# Designing a nanobody against a Tremellomycetes NAD(P)-binding domain protein

Target, NAD(P)-binding domain-containing protein from Tremellomycetes: MSKTFLVFGGGGKVARHFARLAVMEGHEVVSVVRNDDHSADLKALGAQPAIASLEEITVPSLTSLLTQHSPDSVVFSAGAGGKGPQSRTRAVDYEGAVKVFDAMENANVKRLLYVGASDVRDTTKEAPEWYTEESKSKSDSAWKSMPDYMKAKYDAELELHSRKALEYTVLRPGWLTLEPAGGVELGKTQIGNTSRELVAQVLLACAQEPGTAGLTFDVLDGQGTIQDELNKVVQGKIDAWTG

Starting binder, a nanobody numbered sequentially from its first residue: QVQLQESGGGLVQAGGSLRLSCAASGSIVRLSPMGWYRQAPGKEREFVAGISFLGFTDYADSVKGRFTISRDNAKNTVYLQMNSLKPEDTAVYYCAVDAPIYDRSSGRYIGRKTYWGQGTQVTVSS

Modelled complex:
């Protein structure tokens, strides 16, 4: 069955993989981008570009965009990407996300597929009990090297978990790579690497699996198939959110 | 260009099983939805089962619980496992791929097309 996706951060590498895959499966993709830089490439993938800056757009204008396209699902894959001033990370990764949540509620668009990051948590609490010593070390390194990024992602996820009107799935990839997608591990994983292409495959799979609504789980390169790992997460109601 | 080659058809007694295979070639097929249709004598071609690249399946009501579709993306091959076969399952079974049409002159996708295999006969005797 054909669906319409509205994709924030539509010029990013994960989002472009998602658009390609979704179009190939017969879905419609509206890719929201800051400017025209990616418009020709997105059209070549079969996606429809829509220009809106999350930093600058108002919630009413964003609500109108959602109403105009009436998507079945929103994909949030926006982020500053570690480039530009630190204030832009907050404006896009946190404030931009909250604008999208508000606009979705206003437009009665409930399904959200949210790309977070692994180990986004309240660091005043102990590390997740499933972490090895190696993962605890990687966790410490990540928070030391990218505190603004991790904090913005955490604040957005905390806000999202308060939004009972939204049917969200939070995907938490590890360190993103340019490698082709291979096998996968979903759920409560160690900290490691995740192919951007694999994240896009999992996003599309979650879009077609209502049982992922309300769940937060890690996405890691691994040995399993997406179908088996997704069934595991859904049937086990595996949730990596620790508060 | 898409080419589809079915195999695995034949004659089987009611209650028996068959497994159909469809090997596909062409770059667009690798990521496209694939499926099976069937056409009994004097009837229109009807949907049997479909499977997306990521493994999501759909089935006609008449075959639910008896037929299982699967795909091996590495081989670009889709399978139909047919169990508990009935005489009314007798038909020519066609493999199909539903793929976007890429227009090189505009650099854009301009629609979708269903590509068909040659068909394989399945006959279920009572």
């Amino acid at each position: 069955m054909s669906k319409t996706f509205l994709v924030f951060g539509g010029g990013g590498k994960v989002a472009r993989h998602f658009a390609r895959l979704a179009v190939m499966e017969g879905h419609e993709v509206v890719s929201v981008v800051r400017n025209d830089d990616h418009s020709a490439d997105l059209k070549a993938l079969g996606a429809q570009p829509a220009i809106a800056s999350l930093e600058e757009i108002t919630v009413p204008s964003l609500t109108s965009l959602l109403t105009q396209h009436s998507p079945d699902s929103v994909v949030f894959s926006a982020g500053a990407g570690g480039k530009g001033p630190q204030s832009r990370t907050r404006a896009v990764d946190y404030e931009g996300a909250v604008k999208v949540f508000d606009a979705m509620e206003n437009a009665n668009v409930k399904r959200l597929l949210y790309v977070g990051a692994s180990d986004v948590r309240d660091t005043t609490k102990e590390a997740p009990e499933w972490y090895t010593e190696e993962s605890k070390s990687k966790s410490d390194s990540a928070w030391k090297s990218m505190p603004d990024y991790m904090k913005a992602k955490y604040d957005a996820e905390l806000e999202l978990h308060s939004r009972k009107a939204l049917e969200y799935t939070v995907l938490r990839p590890g360190w993103l790579t340019l490698e082709p997608a291979g096998g996968v591990e979903l759920g409560k994983t160690q900290i490691g690497n995740t192919s951007r292409e694999l994240v896009a495959q999992v996003l599309l799979a979650c879009a077609q699996e209502p049982g992922t609504a309300g769940l937060t789980f890690d996405v890691l390169d691994g040995q399993g198939t997406i179908q088996d790992e997704l069934n595991k997460v859904v049937q086990g109601k595996i949730d990596a959110w620790t508060g | 260009q898409v080419q589809l080659q079915e195999s695995g058809g034949g004659l089987v007694q009611a209650g028996g099983s068959l497994r159909l295979s469809c090997a596909a070639s062409g770059s667009i097929v690798r990521l496209s939805p694939m499926g099976w249709y069937r056409q009994a004598p004097g009837k229109e071609r009807e949907f049997v089962a479909g499977i997306s690249f990521l493994g999501f399946t759909d089935y006609a009501d008449s075959v639910k619980g008896r037929f299982t579709i699967s795909r091996d993306n590495a081989k670009n091959t889709v399978y139909l496992q047919m169990n508990s076969l009935k005489p009314e399952d007798t038909a020519v079974y066609y493999c199909a791929v539903d793929a976007p049409i890429y227009d090189r002159s505009s650099g854009r996708y301009i629609g979708r097309k269903t590509y068909w295999g040659q068909g394989t006969q399945v006959t279920v005797s009572s």

Every structure and every outcome described here is a model's prediction; none has been measured in an experiment.

## Serine 32 to valine with tyrosine 109 to threonine

This step makes two edits to the starting binder: serine 32 to valine in CDR1 and tyrosine 109 to threonine in CDR3. Ser32 makes only slight contact with the target's Met24, while Tyr109 lies against the target's Ala44, Leu45 and Gly46.

Introduced together into this binder, the two edits are a predicted setback for binding. The model no longer places either new side chain with confidence. Threonine is much smaller than tyrosine, so lost contact area at 109 may contribute, but the pair cannot be separated here. The starting binder remains the running best.

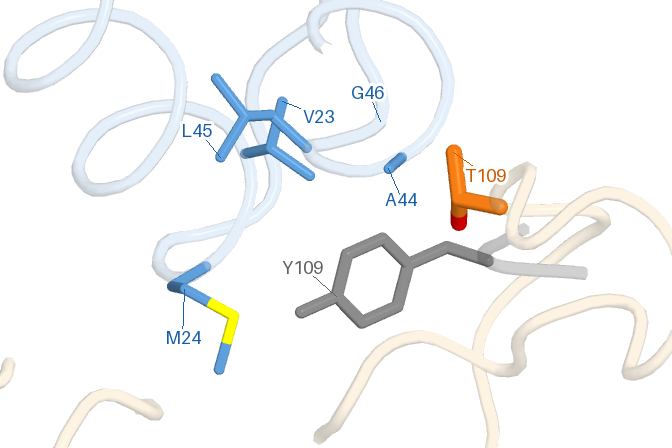
Close-up of tyrosine 109 to threonine, with the old side chain in gray, the new one in orange and target residues Val23, Met24, Ala44, Leu45 and Gly46 in blue. Here and below, any dashes link polar atoms that lie close in one sampled model; the text goes by what most predictions agree on, which may be fewer bonds.

## Phenylalanine 53 to methionine

The edit is phenylalanine 53 to methionine, in CDR2. Phe53 packs its ring against the target's Leu21, and its backbone hydrogen-bonds to the target's Glu25.

Here's my read on phenylalanine 53 to methionine: probably a loss in predicted affinity. The model gives no dependable placement for Met53, so its contacts can't be listed. Methionine is also nonpolar, which suggests that greasiness alone does not replace the aromatic ring. The running best keeps Phe53.

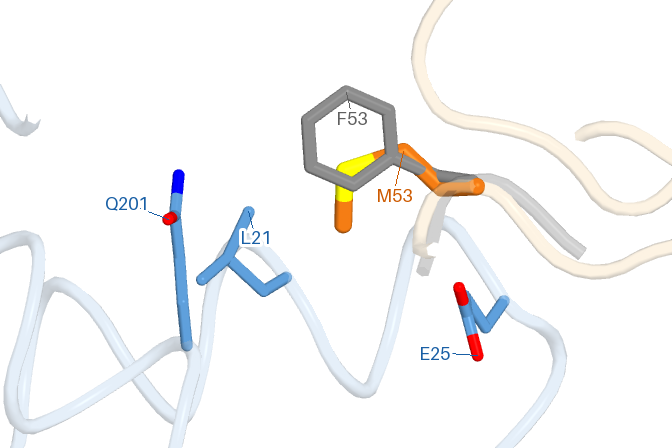
Close-up of phenylalanine 53 to methionine, with target residues Leu21, Glu25 and Gln201.

## Tyrosine 109 to arginine

Position 109 in CDR3 is edited again, this time alone: tyrosine 109 to arginine. In the running best, Tyr109 still covers the target's Ala44, Leu45 and Gly46.

Predicted outcome for tyrosine 109 to arginine: loss of affinity. Arg109 has no reliably modelled position. The likely reason is that a charged chain replaces an aromatic one over a patch of small and nonpolar target residues, which offers the charge little in return. Tyr109 stays.

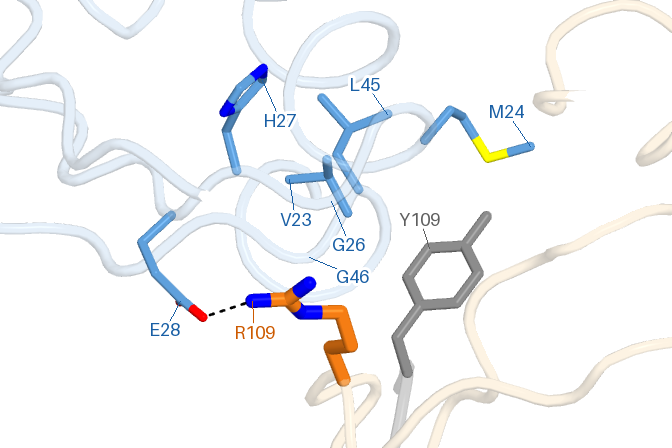
Close-up of tyrosine 109 to arginine, with target residues Val23, Met24, Gly26, His27, Glu28, Leu45 and Gly46.

## Arginine 108 to alanine

The edit is arginine 108 to alanine, in CDR3. Arg108 sits near the target's Lys43, so two positive charges are close together.

Introduced into this binder, arginine 108 to alanine is a large predicted improvement for binding. Ala108 now rests on the target's Ala44. Nearby, Phe53 gains contact with Glu25, and Tyr109 gains contact with Val23 and a backbone-to-backbone hydrogen bond with Ala44. Ile28 loses its packing on Met24, and Leu54 its packing on Gln201. Relief from the repulsion between like charges is the probable reason. Ala108 is carried forward in the new running best.

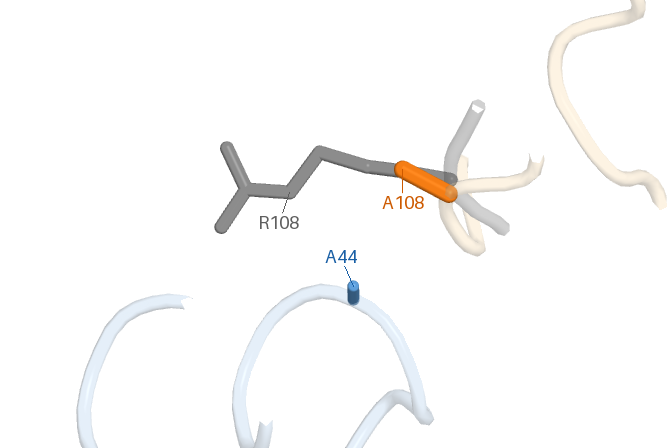
Close-up of arginine 108 to alanine, the old binder laid onto the new pose, with target residue Ala44.

## Leucine 31 to glutamate with tyrosine 102 to phenylalanine

Two edits go in together: leucine 31 to glutamate in CDR1 and tyrosine 102 to phenylalanine in CDR3. Leu31 packs on the target's Met24; Tyr102 has only a slight contact with the same residue.

Here's my read on leucine 31 to glutamate with tyrosine 102 to phenylalanine: probably a gain in predicted affinity. Glu31 forms a salt bridge with the target's Arg20 and keeps touching Met24, though it also sits near the target's Glu197, a like charge. Phe102 lightly touches Ala44 and Leu45. Elsewhere, Leu54 regains Gln201 but loses a backbone hydrogen bond to Glu25. The salt bridge is an appealing explanation, but this step does not isolate it. Both edits are carried forward.

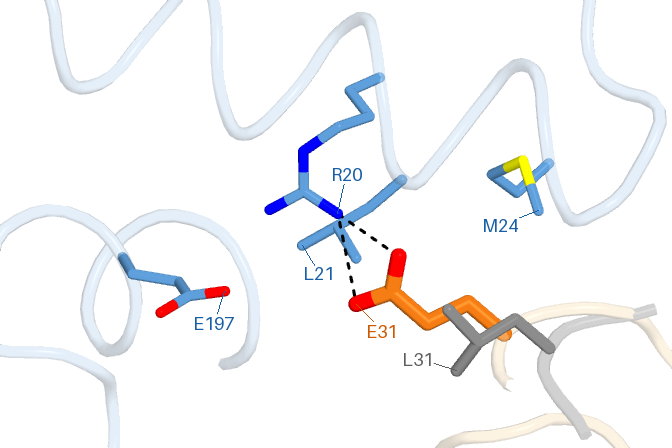
Close-up of leucine 31 to glutamate, with target residues Arg20, Leu21, Met24 and Glu197.

## Alanine 108 to tyrosine

Position 108 in CDR3 changes once more: alanine 108 to tyrosine. Ala108 packs on the target's Ala44.

Predicted outcome for alanine 108 to tyrosine: gain of affinity. Tyr108 packs on the target's Lys43, the residue that Arg108 had faced with a matching charge. The neighboring Tyr109 loses its backbone hydrogen bond with Ala44, yet the design still comes out ahead. A larger, uncharged side chain probably covers more of this area than alanine can. Tyr108 joins the running best.

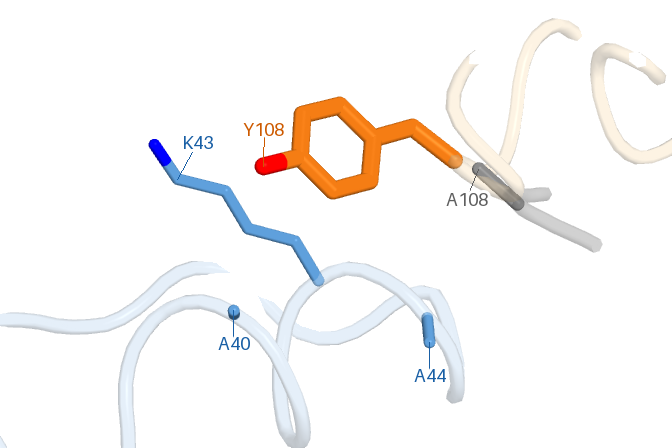
Close-up of alanine 108 to tyrosine, with target residues Ala40, Lys43 and Ala44.

## Glutamate 31 to asparagine

The edit is glutamate 31 to asparagine, in CDR1. Glu31 holds its salt bridge with the target's Arg20, packs on Leu21 and Met24, and lies near the like-charged Glu197.

Introduced into this binder, glutamate 31 to asparagine is a large predicted setback for binding. Asn31 keeps only the packing on Met24. The change also removes the negative charge near Glu197, so the loss suggests that the attraction to Arg20 outweighs that repulsion. Glu31 remains in the running best.

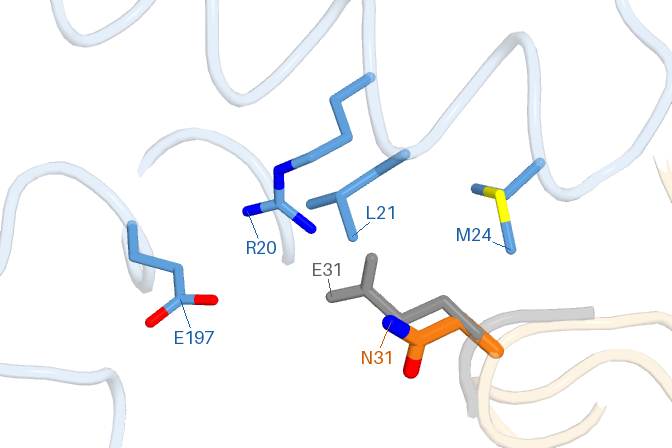
Close-up of glutamate 31 to asparagine, with target residues Arg20, Leu21, Met24 and Glu197.

## Isoleucine 28 to phenylalanine with phenylalanine 53 to tryptophan

This step pairs isoleucine 28 to phenylalanine in CDR1 with phenylalanine 53 to tryptophan in CDR2. Ile28 packs on the target's Met24; Phe53 packs on Leu21 and has its backbone hydrogen bond to Glu25.

Here's my read on isoleucine 28 to phenylalanine with phenylalanine 53 to tryptophan: probably a loss in predicted affinity. Phe28 still packs on Met24, and Trp53 keeps both earlier contacts while adding Gln201. However, Glu31 loses Leu21 and Leu54 loses Gln201. The bulkier side chains may disturb their neighbors, though neither edit can be blamed separately. The running best is unchanged.

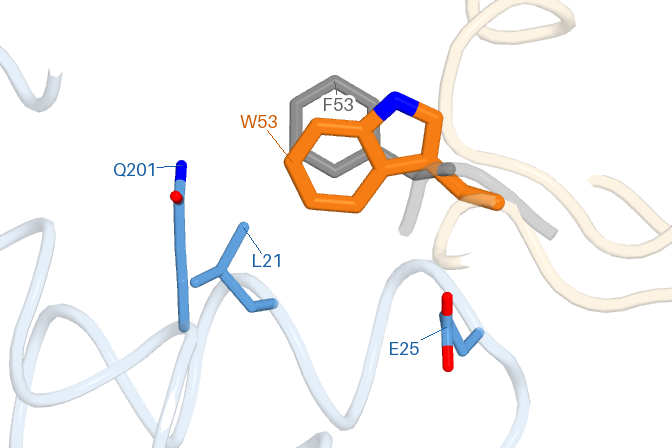
Close-up of phenylalanine 53 to tryptophan, with target residues Leu21, Glu25 and Gln201.

## Phenylalanine 56 to glycine

The edit is phenylalanine 56 to glycine, in CDR2. Phe56 packs on the target's Ala205, Gln208 and Gln227.

Predicted outcome for phenylalanine 56 to glycine: loss of affinity. Gly56 has only a faint contact with Gln227, and the binder's Leu54 loses its packing on Ala205. With no side chain, glycine probably leaves this part of the target uncovered. Phe56 stays.

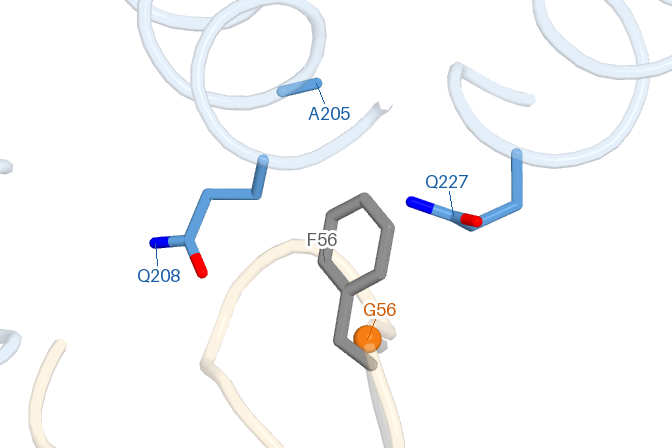
Close-up of phenylalanine 56 to glycine, with target residues Ala205, Gln208 and Gln227.

## Glycine 55 to arginine

The edit is glycine 55 to arginine, in CDR2. Gly55 has a marginal contact with the target's Gln227.

Introduced into this binder, glycine 55 to arginine is a neutral change for predicted binding. Arg55 has the same marginal contact with Gln227, despite its much larger, charged side chain. That chain seems to find no useful partner, nor to cause harm. The running best keeps Gly55.

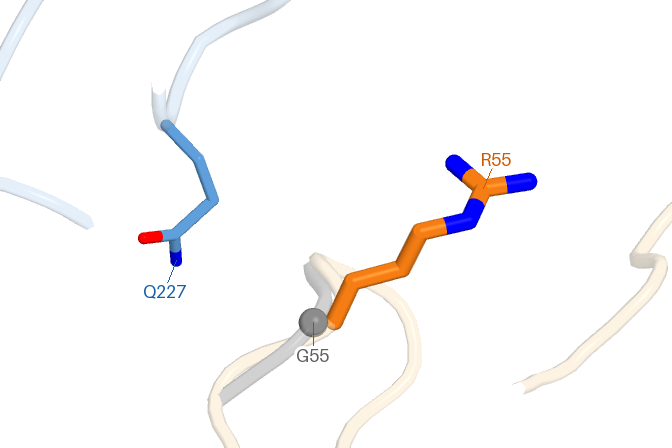
Close-up of glycine 55 to arginine, with target residue Gln227.

## Leucine 54 to proline

The edit is leucine 54 to proline, in CDR2. Leu54 packs on the target's Gln201, Leu204 and Ala205, and its backbone hydrogen-bonds to Gln227.

Here's my read on leucine 54 to proline: probably a large loss in predicted affinity. Pro54 retains only the packing on Leu204. Phe56 picks up Glu209, which does not make up the difference. The likely reason is the combined loss of nonpolar coverage and the backbone hydrogen bond. Leu54 stays.

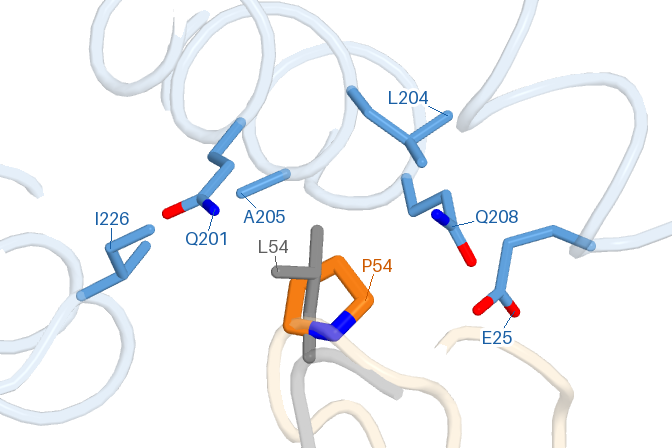
Close-up of leucine 54 to proline, with target residues Glu25, Gln201, Leu204, Ala205, Gln208 and Ile226.

## Phenylalanine 56 to valine

Position 56 in CDR2 is edited again: phenylalanine 56 to valine. As before, Phe56 packs on the target's Ala205, Gln208 and Gln227.

Predicted outcome for phenylalanine 56 to valine: loss of affinity. Val56 makes only slight contact with Gln208 and Gln227. Phe53 loses its backbone hydrogen bond to Glu25, and Leu54 its packing on Ala205. Valine is nonpolar but probably too small to cover what phenylalanine covers. The running best retains Phe56.

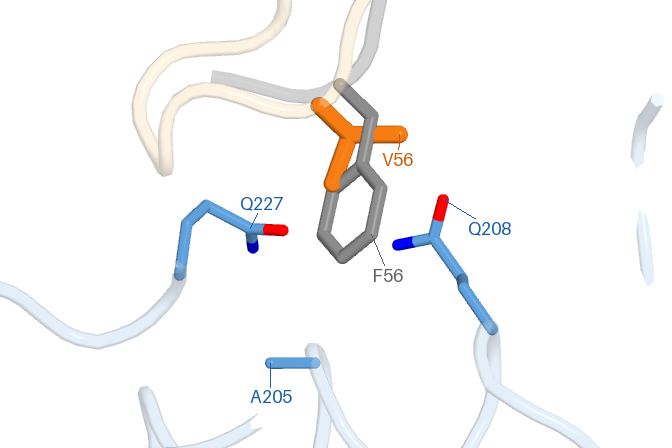
Close-up of phenylalanine 56 to valine, with target residues Ala205, Gln208 and Gln227.

## Phenylalanine 56 to tyrosine

The edit at this CDR2 position is now phenylalanine 56 to tyrosine, which keeps an aromatic ring and adds a hydroxyl. Phe56 has the same three target contacts: Ala205, Gln208 and Gln227.

Introduced into this binder, phenylalanine 56 to tyrosine is a predicted setback for binding. Tyr56 packs on Ala205 alone, although the backbone of Gly55 gains a hydrogen bond to Gln227. The added polar group may fit poorly here. Phe56 remains.

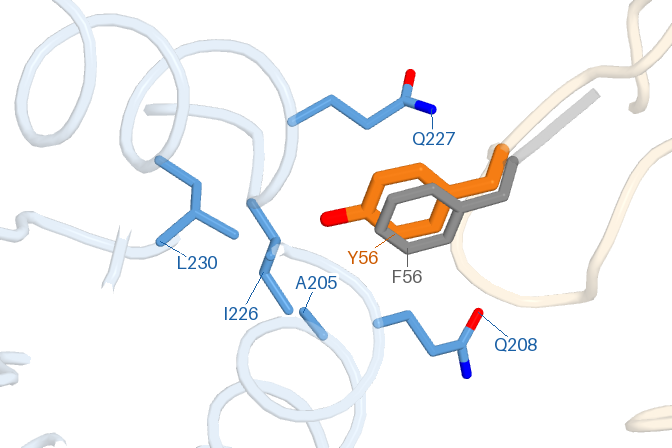
Close-up of phenylalanine 56 to tyrosine, with target residues Ala205, Gln208, Ile226, Gln227 and Leu230.

## Tyrosine 108 to isoleucine

The edit is tyrosine 108 to isoleucine, in CDR3. Tyr108 packs on the target's Lys43.

Here's my read on tyrosine 108 to isoleucine: probably no real difference in predicted affinity. Ile108 touches Lys43 only lightly. The even result suggests that this position needs an uncharged side chain of some bulk more than it needs an aromatic ring. Tyr108 stays in the running best.

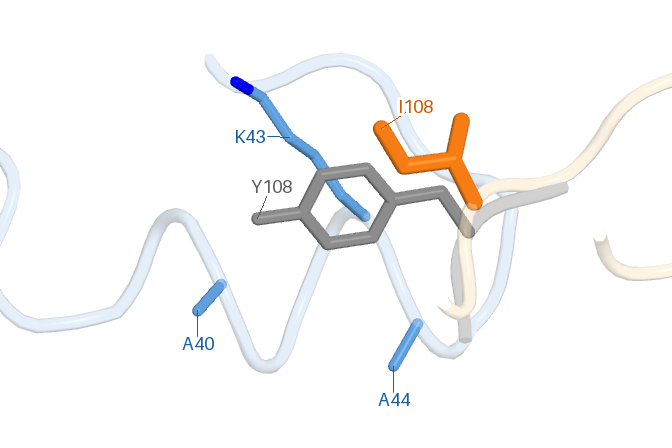
Close-up of tyrosine 108 to isoleucine, with target residues Ala40, Lys43 and Ala44.

## Glutamate 31 to methionine with arginine 112 to serine

Two edits are combined: glutamate 31 to methionine in CDR1 and arginine 112 to serine in CDR3. Glu31 has its salt bridge with the target's Arg20 and its packing on Leu21 and Met24. The side chain of Arg112 hydrogen-bonds to the target backbone at Val23 and Met24, and packs on Gly26.

Predicted outcome for glutamate 31 to methionine with arginine 112 to serine: large loss of affinity. Neither new residue has a trustworthy modelled position. Methionine cannot form the salt bridge, and serine is far shorter than arginine, so both may contribute; their shares are unknown. The running best keeps Glu31 and Arg112.

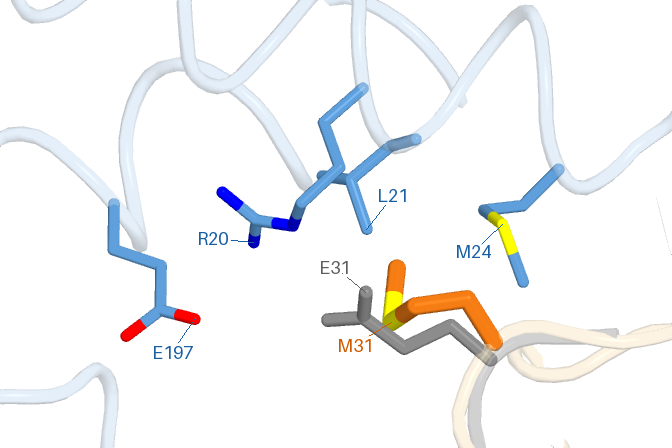
Close-up of glutamate 31 to methionine, the variant laid onto the earlier design's pose, with target residues Arg20, Leu21, Met24 and Glu197.

## Valine 29 to threonine

The edit is valine 29 to threonine, in CDR1. Val29 has no steady contact with the target.

Introduced into this binder, valine 29 to threonine is a predicted improvement for binding. Thr29 has no steady target contact either. The one gain is elsewhere, where Tyr109 packs on the target's Leu45 again. The contacts do not really explain the result, so the cause stays open. Thr29 is carried forward.

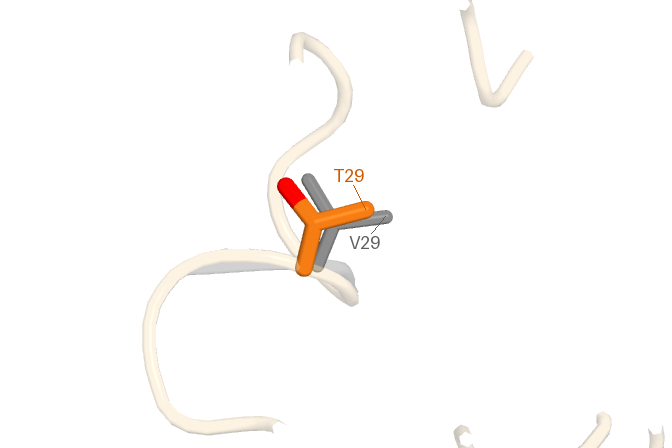
Close-up of valine 29 to threonine, with no target residue near enough to be drawn.

## Isoleucine 28 to glycine

The edit is isoleucine 28 to glycine, in CDR1. In the running best, Ile28 makes only light contact with the target's Met24.

Here's my read on isoleucine 28 to glycine: probably a loss in predicted affinity. Gly28 has a similarly light contact with Met24, and Phe56 even gains packing on Gln227. The listed contacts therefore don't account for the drop. Ile28 stays.

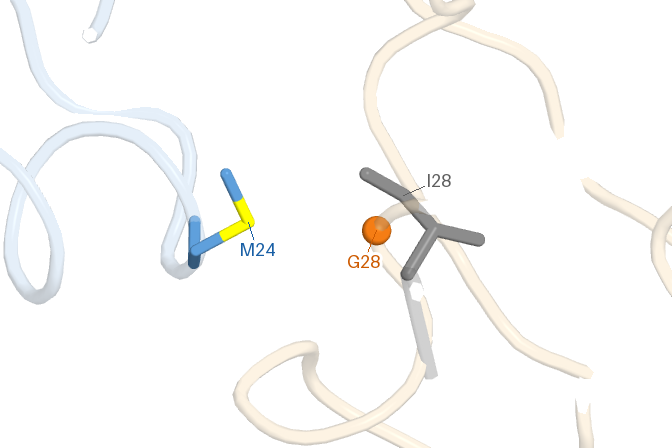
Close-up of isoleucine 28 to glycine, with target residue Met24.

## The final design

The overall best is the starting binder with four changes: valine 29 to threonine, leucine 31 to glutamate, tyrosine 102 to phenylalanine and arginine 108 to tyrosine. It is predicted to bind far better than the start, and its interface is modelled with confidence.

Final binder: QVQLQESGGGLVQAGGSLRLSCAASGSITRESPMGWYRQAPGKEREFVAGISFLGFTDYADSVKGRFTISRDNAKNTVYLQMNSLKPEDTAVYYCAVDAPIFDRSSGYYIGRKTYWGQGTQVTVSS

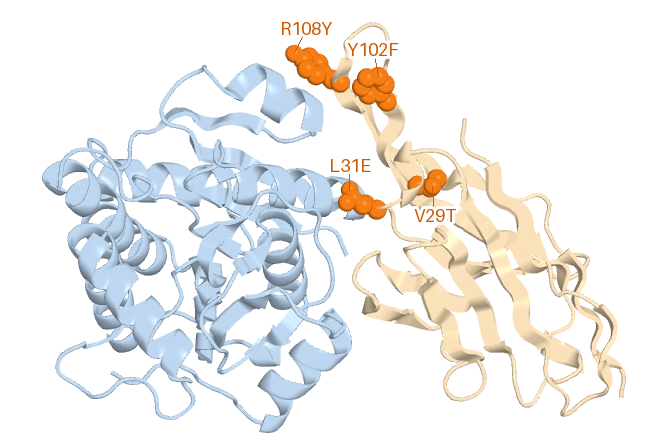
The whole final complex, with the target in pale blue, the binder in pale orange and the side chains that differ from the start as orange spheres.

## What this target wants from a binder

The predictions favor an acid at binder position 31, facing the target's Arg20. Asparagine there costs a lot, even though it removes a like charge near Glu197. The original gain over leucine arrived with a second edit, so its size is uncertain.

In CDR2, they favor phenylalanine at 53 against Leu21, leucine at 54 across Gln201, Leu204 and Ala205, and phenylalanine at 56 over Ala205 and Gln208. Avoid proline at 54, and glycine, valine or tyrosine at 56. Methionine at 53 also loses; tryptophan there was tried only alongside another edit. Position 55 appears tolerant.

In CDR3, keep positive charge away from Lys43: at 108, alanine beats arginine, and tyrosine beats alanine, with isoleucine about level with tyrosine. Keep tyrosine at 109, near Met24 and Leu45, where arginine loses. Arg112 looks valuable for its hydrogen bonds to the target backbone, but it was changed only together with Glu31. Pro33 on Glu25 and Pro100 on Met24 complete the interface and remain untested.

Finally, contacts are not the whole story. Threonine at 29 helps and glycine at 28 hurts, in both cases without a clear change at the interface to explain it.